Designing a minibinder against a Bacillota cupin

How does a small helical protein hold on to a surface that mixes greasy side chains with charged and polar ones? Covering hydrophobic groups is favorable, but polar groups stripped of water need new partners. That is the problem posed by this site, formed from strands and loops of a cupin type-2 domain-containing protein from Bacillota.

The target sequence is: MSKSKIEERLFKISELACFDPNEGKKSFFYETDKTAGALWCLEPGQSVFKHSHTTSDDLWICVQGTGTFYPGHDEEVEITKGDLIISRPGEQHGMKNTGDERFVFVGVAGPHPMDLIVHD

The starting binder, 89 residues long, is: QRELSSSEFKKFAKEVQKAHQKAYEEYERSGSGISPREFVLKFMRKAFKKFLRRYKGVDFSKFLGGKKFSSEEEVYRAFLRRLSREFIV

Folding the sequences together gives this model.
């Protein structure tokens, strides 16, 4: 079977999107020794707990819906489709779907692999 | 050599993540002039070696990539990849 190389490089968010009824769902679409990319899919009320990385930049790109971003210091910031968030080493980042529709964002991070520091 | 159960792996993962938290707390207290990355990696090399001694004889391949590892550093990097994929704490 002959396979087009583009199918290993082109991803459609509508086909990547995967939701879990019990918790926010992270789905990787690529992973290299340098960077990795994943889609986060949140039903209303689901969260990505507040965390940071000591070694990596983590870029979040909102592609669907509206939610609340938690940058630390008890701050809350509304994030909607078209917004971009960069979290550099040491910068806290968490997310919650505080809306009533599905919330989807892309995460791209590197250097890969990342560590993980959990924050309250 | 034995494999971990899923519950044992989750416990191991929580222990490693608590060590990351401690490493970051030490960084903040230290007033160190080096980057957070350098500090935490130095801390974690020591901490992860201790974790592996407690799990001597354990085959991590099922949970960390299905291969034999040639060094503690390879195990640690594989753990971080798994952590990133599963987002476990």
């Amino acid at each position: 079977m002959s396979k087009s190389k583009i199918e290993e490089r082109l991803f459609k968010i509508s086909e990547l999107a995967c939701f879990d009824p019990n918790e926010g769902k992270k789905s990787f679409f690529y992973e290299t020794d340098k960077t990795a990319g994943a889609l986060w899919c949140l039903e209303p009320g689901q969260s990505v707990f507040k965390h940071s990385h000591t070694t990596s930049d983590d870029l979040w790109i909102c592609v669907q819906g509206t939610g609340t971003f938690y940058p630390g210091h008890d701050e809350e910031v509304e994030i909607t489709k078209g917004d971009l968030i960069i979290s550099r080493p040491g910068e806290q980042h968490g997310m919650k779907n505080t809306g009533d529709e599905r919330f989807v964002f892309v995460g791209v991070a590197g250097p890969h692999p990342m560590d993980l520091i959990v924050h309250d | 050599q034995r494999e971990l159960s899923s519950s044992e792996f989750k416990k191991f993962a929580k222990e490693v993540q608590k060590a990351h938290q401690k490493a970051y707390e030490e960084y903040e207290r230290s007033g160190s002039g080096i980057s957070p990355r350098e500090f935490v990696l130095k801390f974690m090399r020591k901490a992860f070696k201790k974790f592996l001694r407690r799990y001597k004889g354990v085959d991590f391949s099922k949970f960390l990539g299905g291969k034999k590892f040639s060094s503690e550093e390879e195990v640690y990097r594989a753990f971080l990849r798994r952590l990133s994929r599963e987002f476990i704490v």

Nothing here is measured in a lab: structures and outcomes alike are computed predictions. Every substitution is made in the binder, and each trial is compared with the parent sequence, meaning the best design so far.

Is valine 89 to glycine worth synthesizing for tighter binding? No, it is predicted to bind worse. Val89, the binder's last residue, rests against target Phe49 and Val118. With glycine, the binder cannot be placed reliably on the target. Losing a hydrophobic side chain and loosening the chain end are both plausible causes.

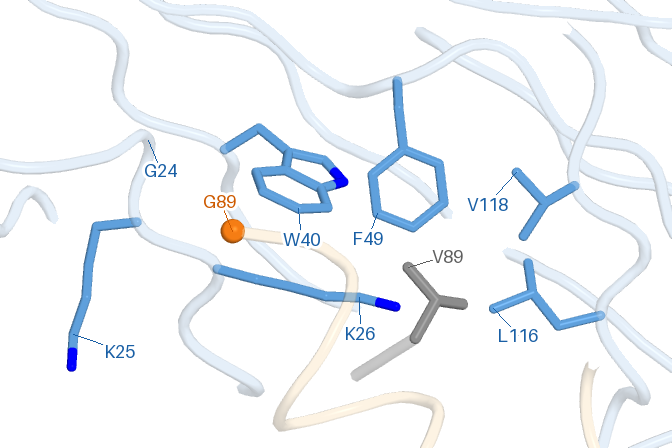
Valine 89 to glycine is overlaid on the parent pose near target Phe49 and Val118, with the old side chain gray, the new residue orange and target residues blue. Throughout, dashed lines are the polar contacts of just the one model drawn; the text goes by what most predictions agree on, which may be fewer bonds.

Is arginine 54 to lysine better, worse or the same for binding? About the same, by prediction. Neither side chain keeps a steady contact with the target from this spot in helix 2, and the positive charge is conserved. The parent sequence keeps arginine.

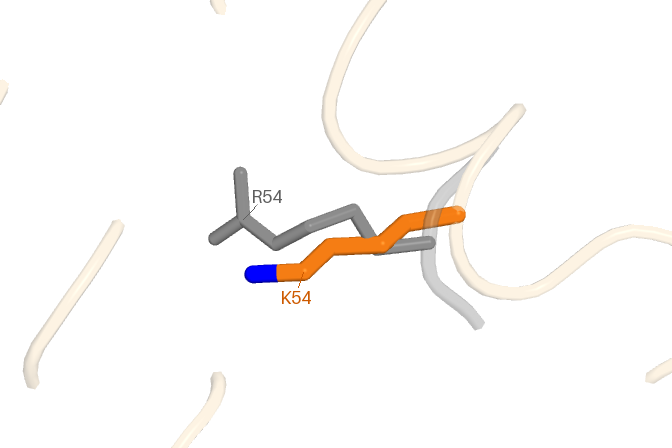
Arginine 54 to lysine is shown with no target residue close enough to draw.

Serine 84 to phenylalanine with valine 89 to tryptophan: good idea or bad idea? Bad idea; predicted binding drops. Binder Ser84 has a backbone hydrogen bond to target Lys26, and binder Val89 touches target Phe49 and Val118. The variant has no dependable bound arrangement. The large rings may crowd the site, though neither can be blamed alone.

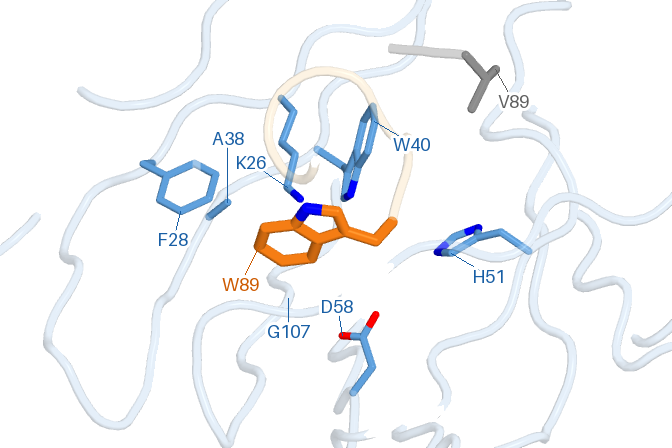
Valine 89 to tryptophan is overlaid on the parent pose near target Phe28, Trp40 and His51.

Would tyrosine 24 to threonine be worth making? No, weaker binding is expected. Tyr24 in binder helix 1 lies against target Thr54 and Ile117, and the binder's placement becomes uncertain with threonine. The short, branched side chain probably cannot span that surface as a ring does.

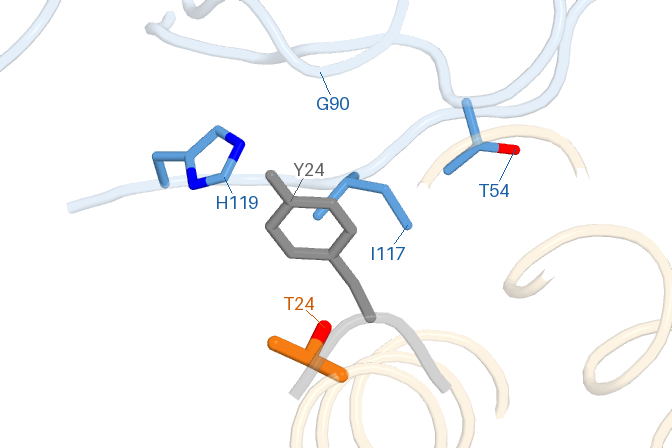
Tyrosine 24 to threonine is overlaid on the parent pose beside target Thr54 and Ile117.

How do histidine 20 to tyrosine, serine 84 to asparagine and phenylalanine 87 to leucine together compare with the parent sequence? They are predicted to bind better, and all are carried forward. Binder Tyr20 keeps histidine's contact with target Asp115, adds a hydrogen bond to it and reaches target Ile117. Binder residue 84 trades its backbone bond to target Lys26 for contact with target His112 and Met114. Binder Leu87 only grazes target Leu116, whereas phenylalanine also meets target Trp40, Val48, Phe49 and His51.

The whole binder shifts as well. Its Gln17 gains a hydrogen bond to the backbone of target Leu116, its Gln21 settles against target Val118, and its Val40 meets target Pro113 as its Arg77 and Arg81 leave that residue. A better fit along this target loop may explain the gain, but no single substitution can take the credit.

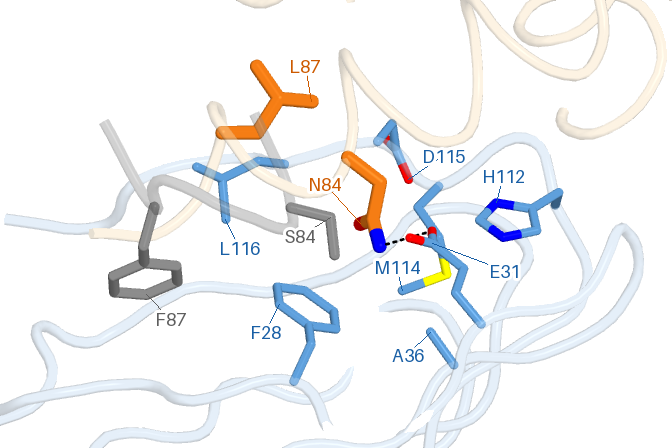
Serine 84 to asparagine and phenylalanine 87 to leucine appear with target His112, Met114 and Leu116.

Tyrosine 20 to lysine, arginine 77 to asparagine and arginine 85 to tyrosine: a good move? A bad one; predicted binding falls sharply, and no reliable complex emerges. In the parent sequence, Tyr20 bonds to target Asp115, Arg77 touches target Asp33, and Arg85 lies on target Phe28 while forming a salt bridge with target Glu31. Removing positive charges beside these acids is one likely cost.

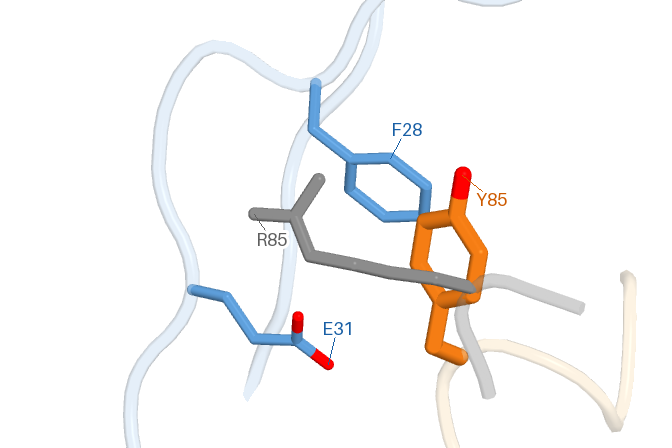
Arginine 85 to tyrosine is overlaid on the parent pose beside target Phe28 and Glu31.

Is glutamine 17 to phenylalanine with arginine 85 to leucine worth synthesizing? No, it is predicted to bind far worse, with its position on the target unresolved. Phenylalanine cannot replace glutamine's hydrogen bond to the backbone of target Leu116. Leucine might still cover target Phe28, but it cannot pair with target Glu31. Either loss could matter.

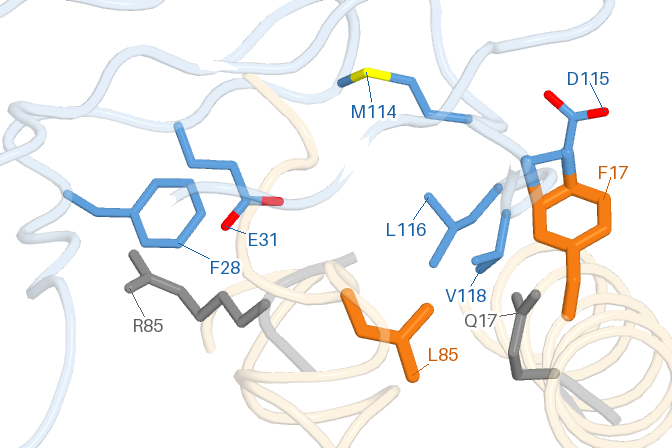
Glutamine 17 to phenylalanine and arginine 85 to leucine appear with target Phe28, Glu31 and Leu116.

Is the combination of tyrosine 20 to lysine, glutamine 21 to tyrosine and asparagine 84 to isoleucine better, worse or the same? Far worse in predicted binding. The original residues all meet the target loop from His112 to Val118, with binder Gln21 bonding to the backbone of target Val118. The variant finds no convincing fit, so any attraction between the lysine and target Asp115 appears insufficient to compensate.

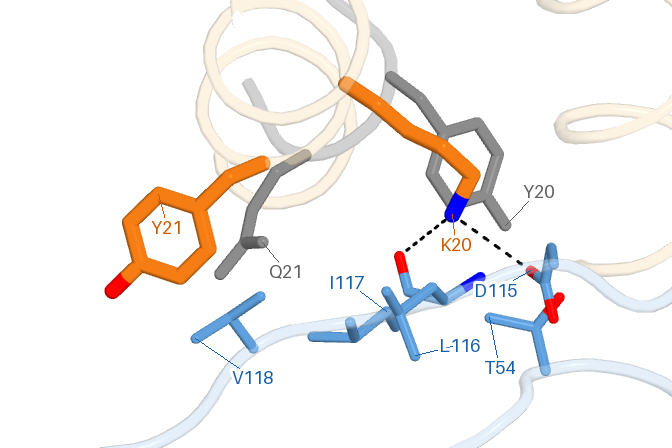
Tyrosine 20 to lysine and glutamine 21 to tyrosine appear with target Asp115, Ile117 and Val118.

Proline 36 to leucine: good or bad for binding? Bad; the predicted loss is large. Binder Pro36 only brushes target Thr54 and Thr55, so its contacts do not explain why the variant cannot be placed with confidence. Proline may help shape helix 2, or leucine may be too bulky here.

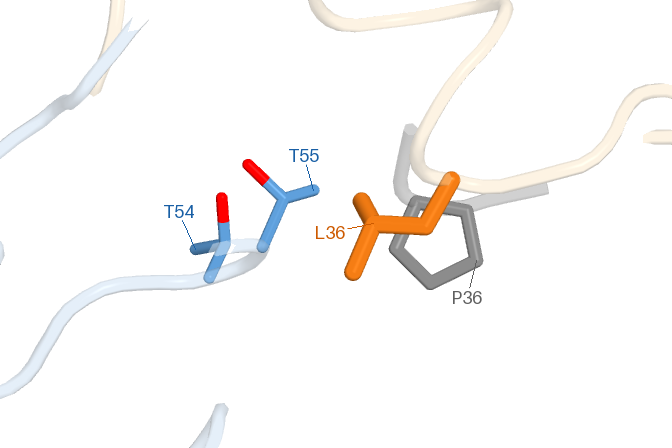
Proline 36 to leucine appears beside target Thr54 and Thr55.

Does leucine 87 to glycine merit synthesis? No, it is expected to bind worse. Binder Leu87 makes only glancing contact with target Leu116, yet glycine leaves the bound arrangement in doubt. Glycine is a poor helix former and may let the end of helix 4 fray.

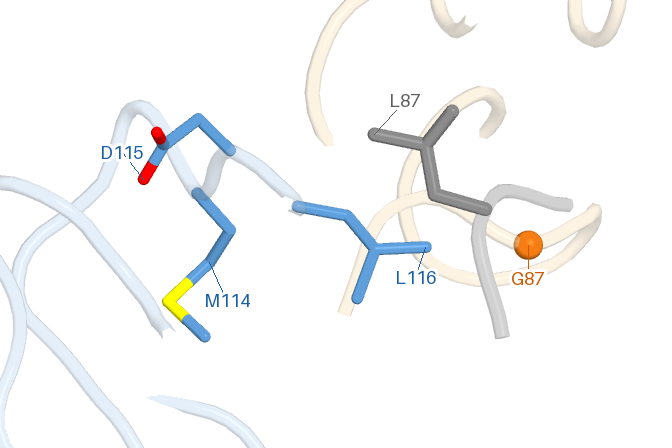
Leucine 87 to glycine is overlaid on the parent pose near target Met114, Asp115 and Leu116.

Where does arginine 77 to tyrosine stand against the parent sequence? Its predicted binding is far worse. Binder Arg77 lies against target Asp33, while the tyrosine variant has no trustworthy placement. This lone substitution suggests that a flexible, positive side chain suits that acidic neighbor better than a rigid, neutral ring.

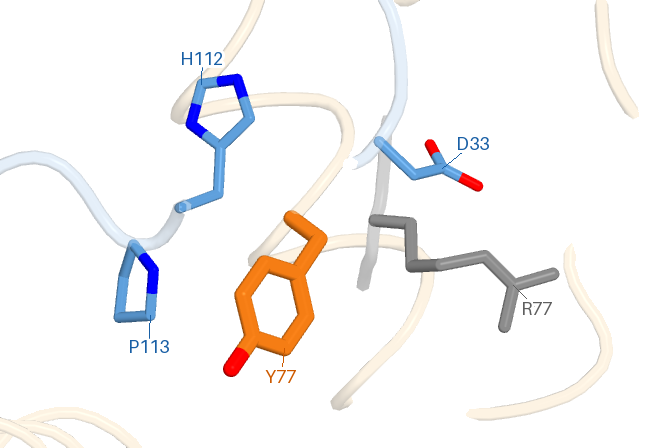
Arginine 77 to tyrosine is overlaid on the parent pose near target Asp33, His112 and Pro113.

Tyrosine 20 to histidine, phenylalanine 63 to leucine and leucine 87 to phenylalanine: good idea or bad? Bad idea; computed binding drops. Binder His20 still touches target Asp115 but loses the hydrogen bond and the contact with target Ile117. Binder Phe87 reaches target Trp40 and Phe49, and binder Asn84 gains hydrogen bonds to target Lys26 and Met114, while some packing on target Leu116 and Val118 disappears. Binder residue 63 has no steady target contact either way, though it could affect the fold. The causes cannot be separated here.

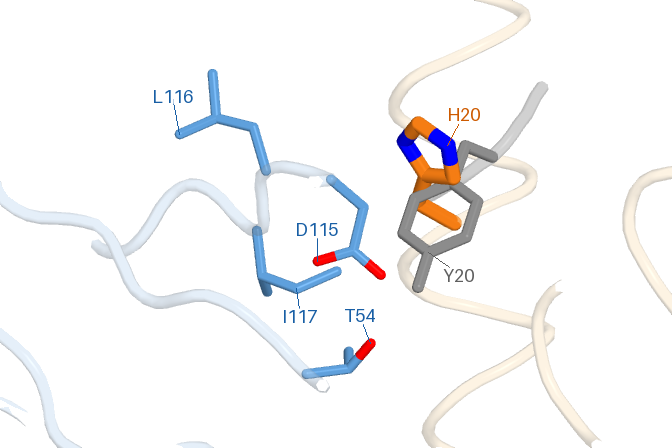
Tyrosine 20 to histidine appears with target Thr54, Asp115 and Ile117.

Is it worth making valine 40 to histidine, arginine 77 to histidine and arginine 81 to tyrosine together? No, far weaker binding is predicted, with no settled complex. In the parent sequence, Val40 sits among target Thr54, Pro113 and Asp115, and both arginines meet target Asp33, Arg81 through a salt bridge. Crowding and lost charge pairing are both reasonable suspects.

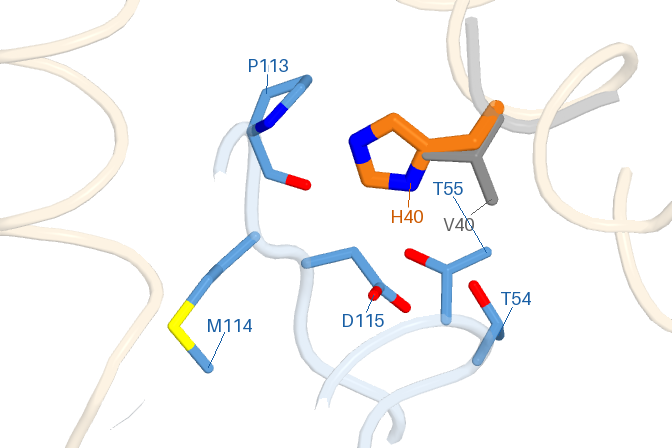
Valine 40 to histidine appears among target Thr54, Pro113 and Asp115.

Do tyrosine 24 to histidine, arginine 37 to histidine and methionine 44 to serine leave binding better, worse or the same? About the same, as modelled, so the parent sequence stays. Binder His24 keeps contact with target Ile117 and adds packing and a hydrogen bond to target Thr54. Binder His37 only skims target Thr55 and Pro113, and binder Ser44 gives up most of methionine's contact with target Pro113 and Asp115. Gains and losses may cancel.

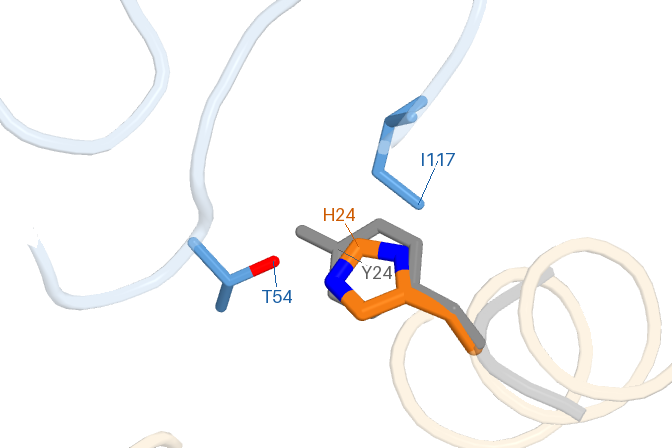
Tyrosine 24 to histidine appears beside target Thr54 and Ile117.

Asparagine 84 to serine: good idea or bad idea? Good idea; predicted affinity rises, and serine returns to the parent sequence. Asparagine touches target His112 and Met114, whereas serine keeps just Met114, and binder Gln21 loses its packing on target Val118. These contacts do not explain the gain, though a smaller side chain may fit more easily.

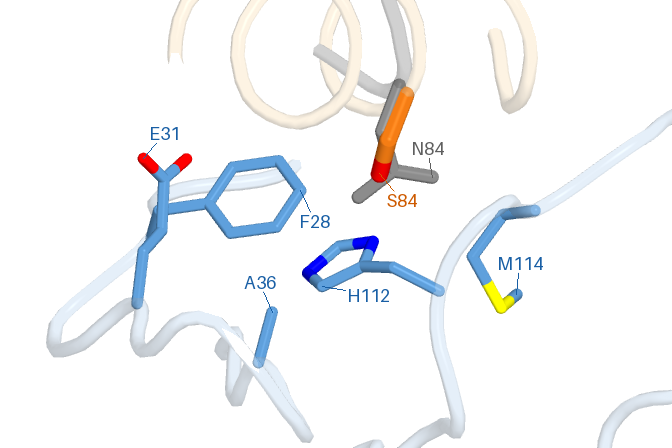
Asparagine 84 to serine appears with target Phe28, His112 and Met114.

Is tyrosine 20 to phenylalanine with arginine 53 to glutamate worth synthesizing? Yes, tighter binding is predicted, and both are carried forward. Binder Tyr20 at this stage hydrogen bonds to target Thr54; phenylalanine packs against that residue instead and still covers target Asp115 and Ile117. The binder's Ser84 gains a hydrogen bond to target His112, its Leu87 meets target Asp115 and its Ile88 reaches target Ala109, while its Val40 leaves target Thr54. The hydroxyl seems dispensable. Binder residue 53 has no steady target contact, but its charge reversal could contribute.

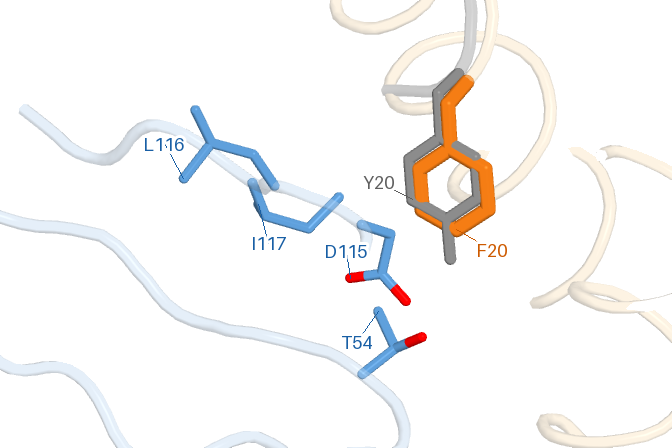
Tyrosine 20 to phenylalanine appears with target Thr54, Asp115 and Ile117.

Is lysine 49 to glutamate better, worse or the same? Predicted binding is about the same, and lysine stays. Neither residue makes lasting contact with the target, which probably explains why this charge reversal in helix 2 matters so little.

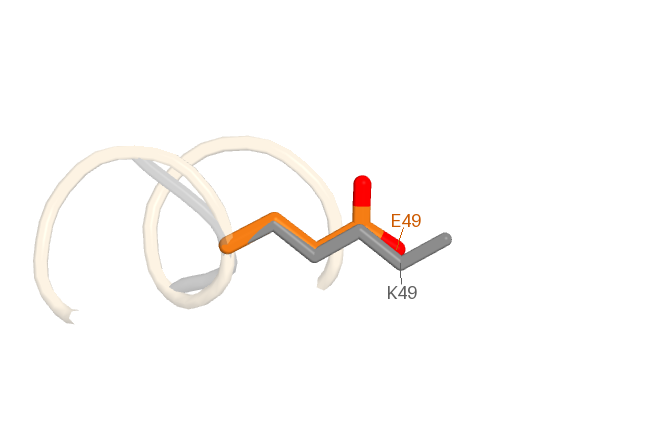
Lysine 49 to glutamate is shown with no target residue near enough to draw.

Tyrosine 24 to serine, valine 40 to tyrosine and leucine 80 to histidine: good or bad? Bad; predicted binding drops steeply, and the binder's position becomes unclear. Binder Tyr24 covers target Thr54 and Ile117, while binder Val40 and Leu80 both touch target Pro113. The variant removes a ring from one patch and brings larger, more polar groups to the other, and either could spoil the fit.

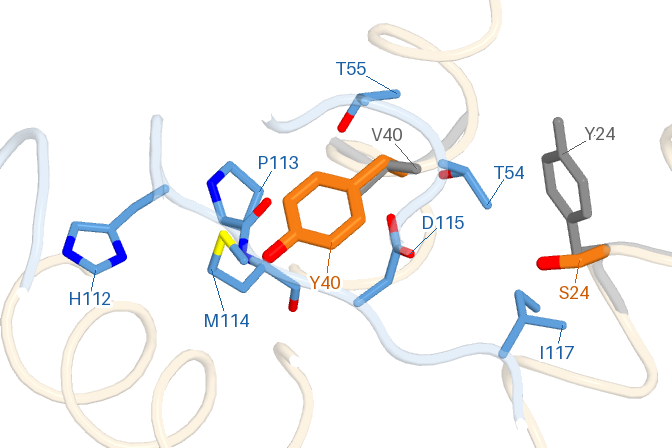
Valine 40 to tyrosine and tyrosine 24 to serine are overlaid on the parent pose near target Thr54, Pro113 and Ile117.

Would leucine 87 to phenylalanine be worth making for tighter binding? Yes, it is predicted to bind better and becomes the parent sequence. Both side chains touch target Met114, Asp115 and Leu116, so the ring may simply cover the same surface more fully. The same substitution belongs to an earlier losing combination, a reminder that a group's outcome need not apply to each member.

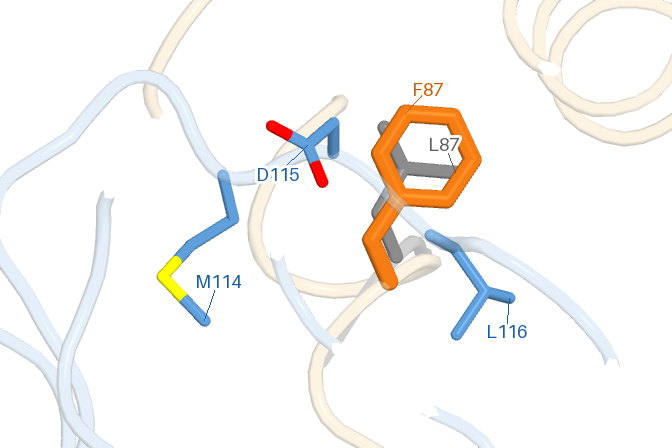
Leucine 87 to phenylalanine appears with target Met114, Asp115 and Leu116.

Which design is best overall? It is this last variant: QRELSSSEFKKFAKEVQKAFQKAYEEYERSGSGISPREFVLKFMRKAFKKFLERYKGVDFSKFLGGKKFSSEEEVYRAFLRRLSREFIV

It is predicted to bind far better than the starting design, with a confidently modelled interface. Because positions 84 and 87 return to their original residues, the only net substitutions are histidine 20 to phenylalanine and arginine 53 to glutamate.

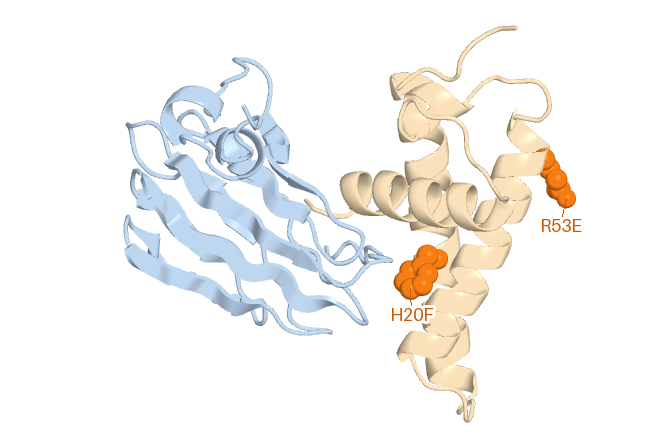
The final complex shows the target in pale blue and the binder in pale orange, with side chains that differ from the start as orange spheres.

What does this target want from a binder? The predictions favor hydrophobic cover along the target loop from His112 to Val118, with hydrogen bonds to its backbone. In helix 1, that means rings at binder positions 20 and 24 against target Thr54 and Ile117, with phenylalanine at 20 in the best design, and glutamines at 17 and 21 bonding to the backbone of target Leu116 and Val118. Binder Leu41, Met44 and Leu80 surround target Pro113, and binder Arg37 bonds to target Thr55 and His112, although positions 37 and 44 show some tolerance.

In helix 4, the predictions favor a small serine at 84, phenylalanine over leucine at 87, and arginines at 77, 81 and 85, with Arg81 pairing with target Glu31 and Asp33, and Arg85 with Glu31. The binder's hydrophobic tail, Ile88 and Val89, covers a target patch that includes Phe28, Ala109, Val48 and Phe49. The predictions disfavor glycine at binder position 87 or 89, threonine at 24, leucine at 36 and tyrosine at 77. On the weaker evidence of combined substitutions, they also argue against lysine at 20, bulky residues at 40 or 84, and removing the positive charge at 81 or 85.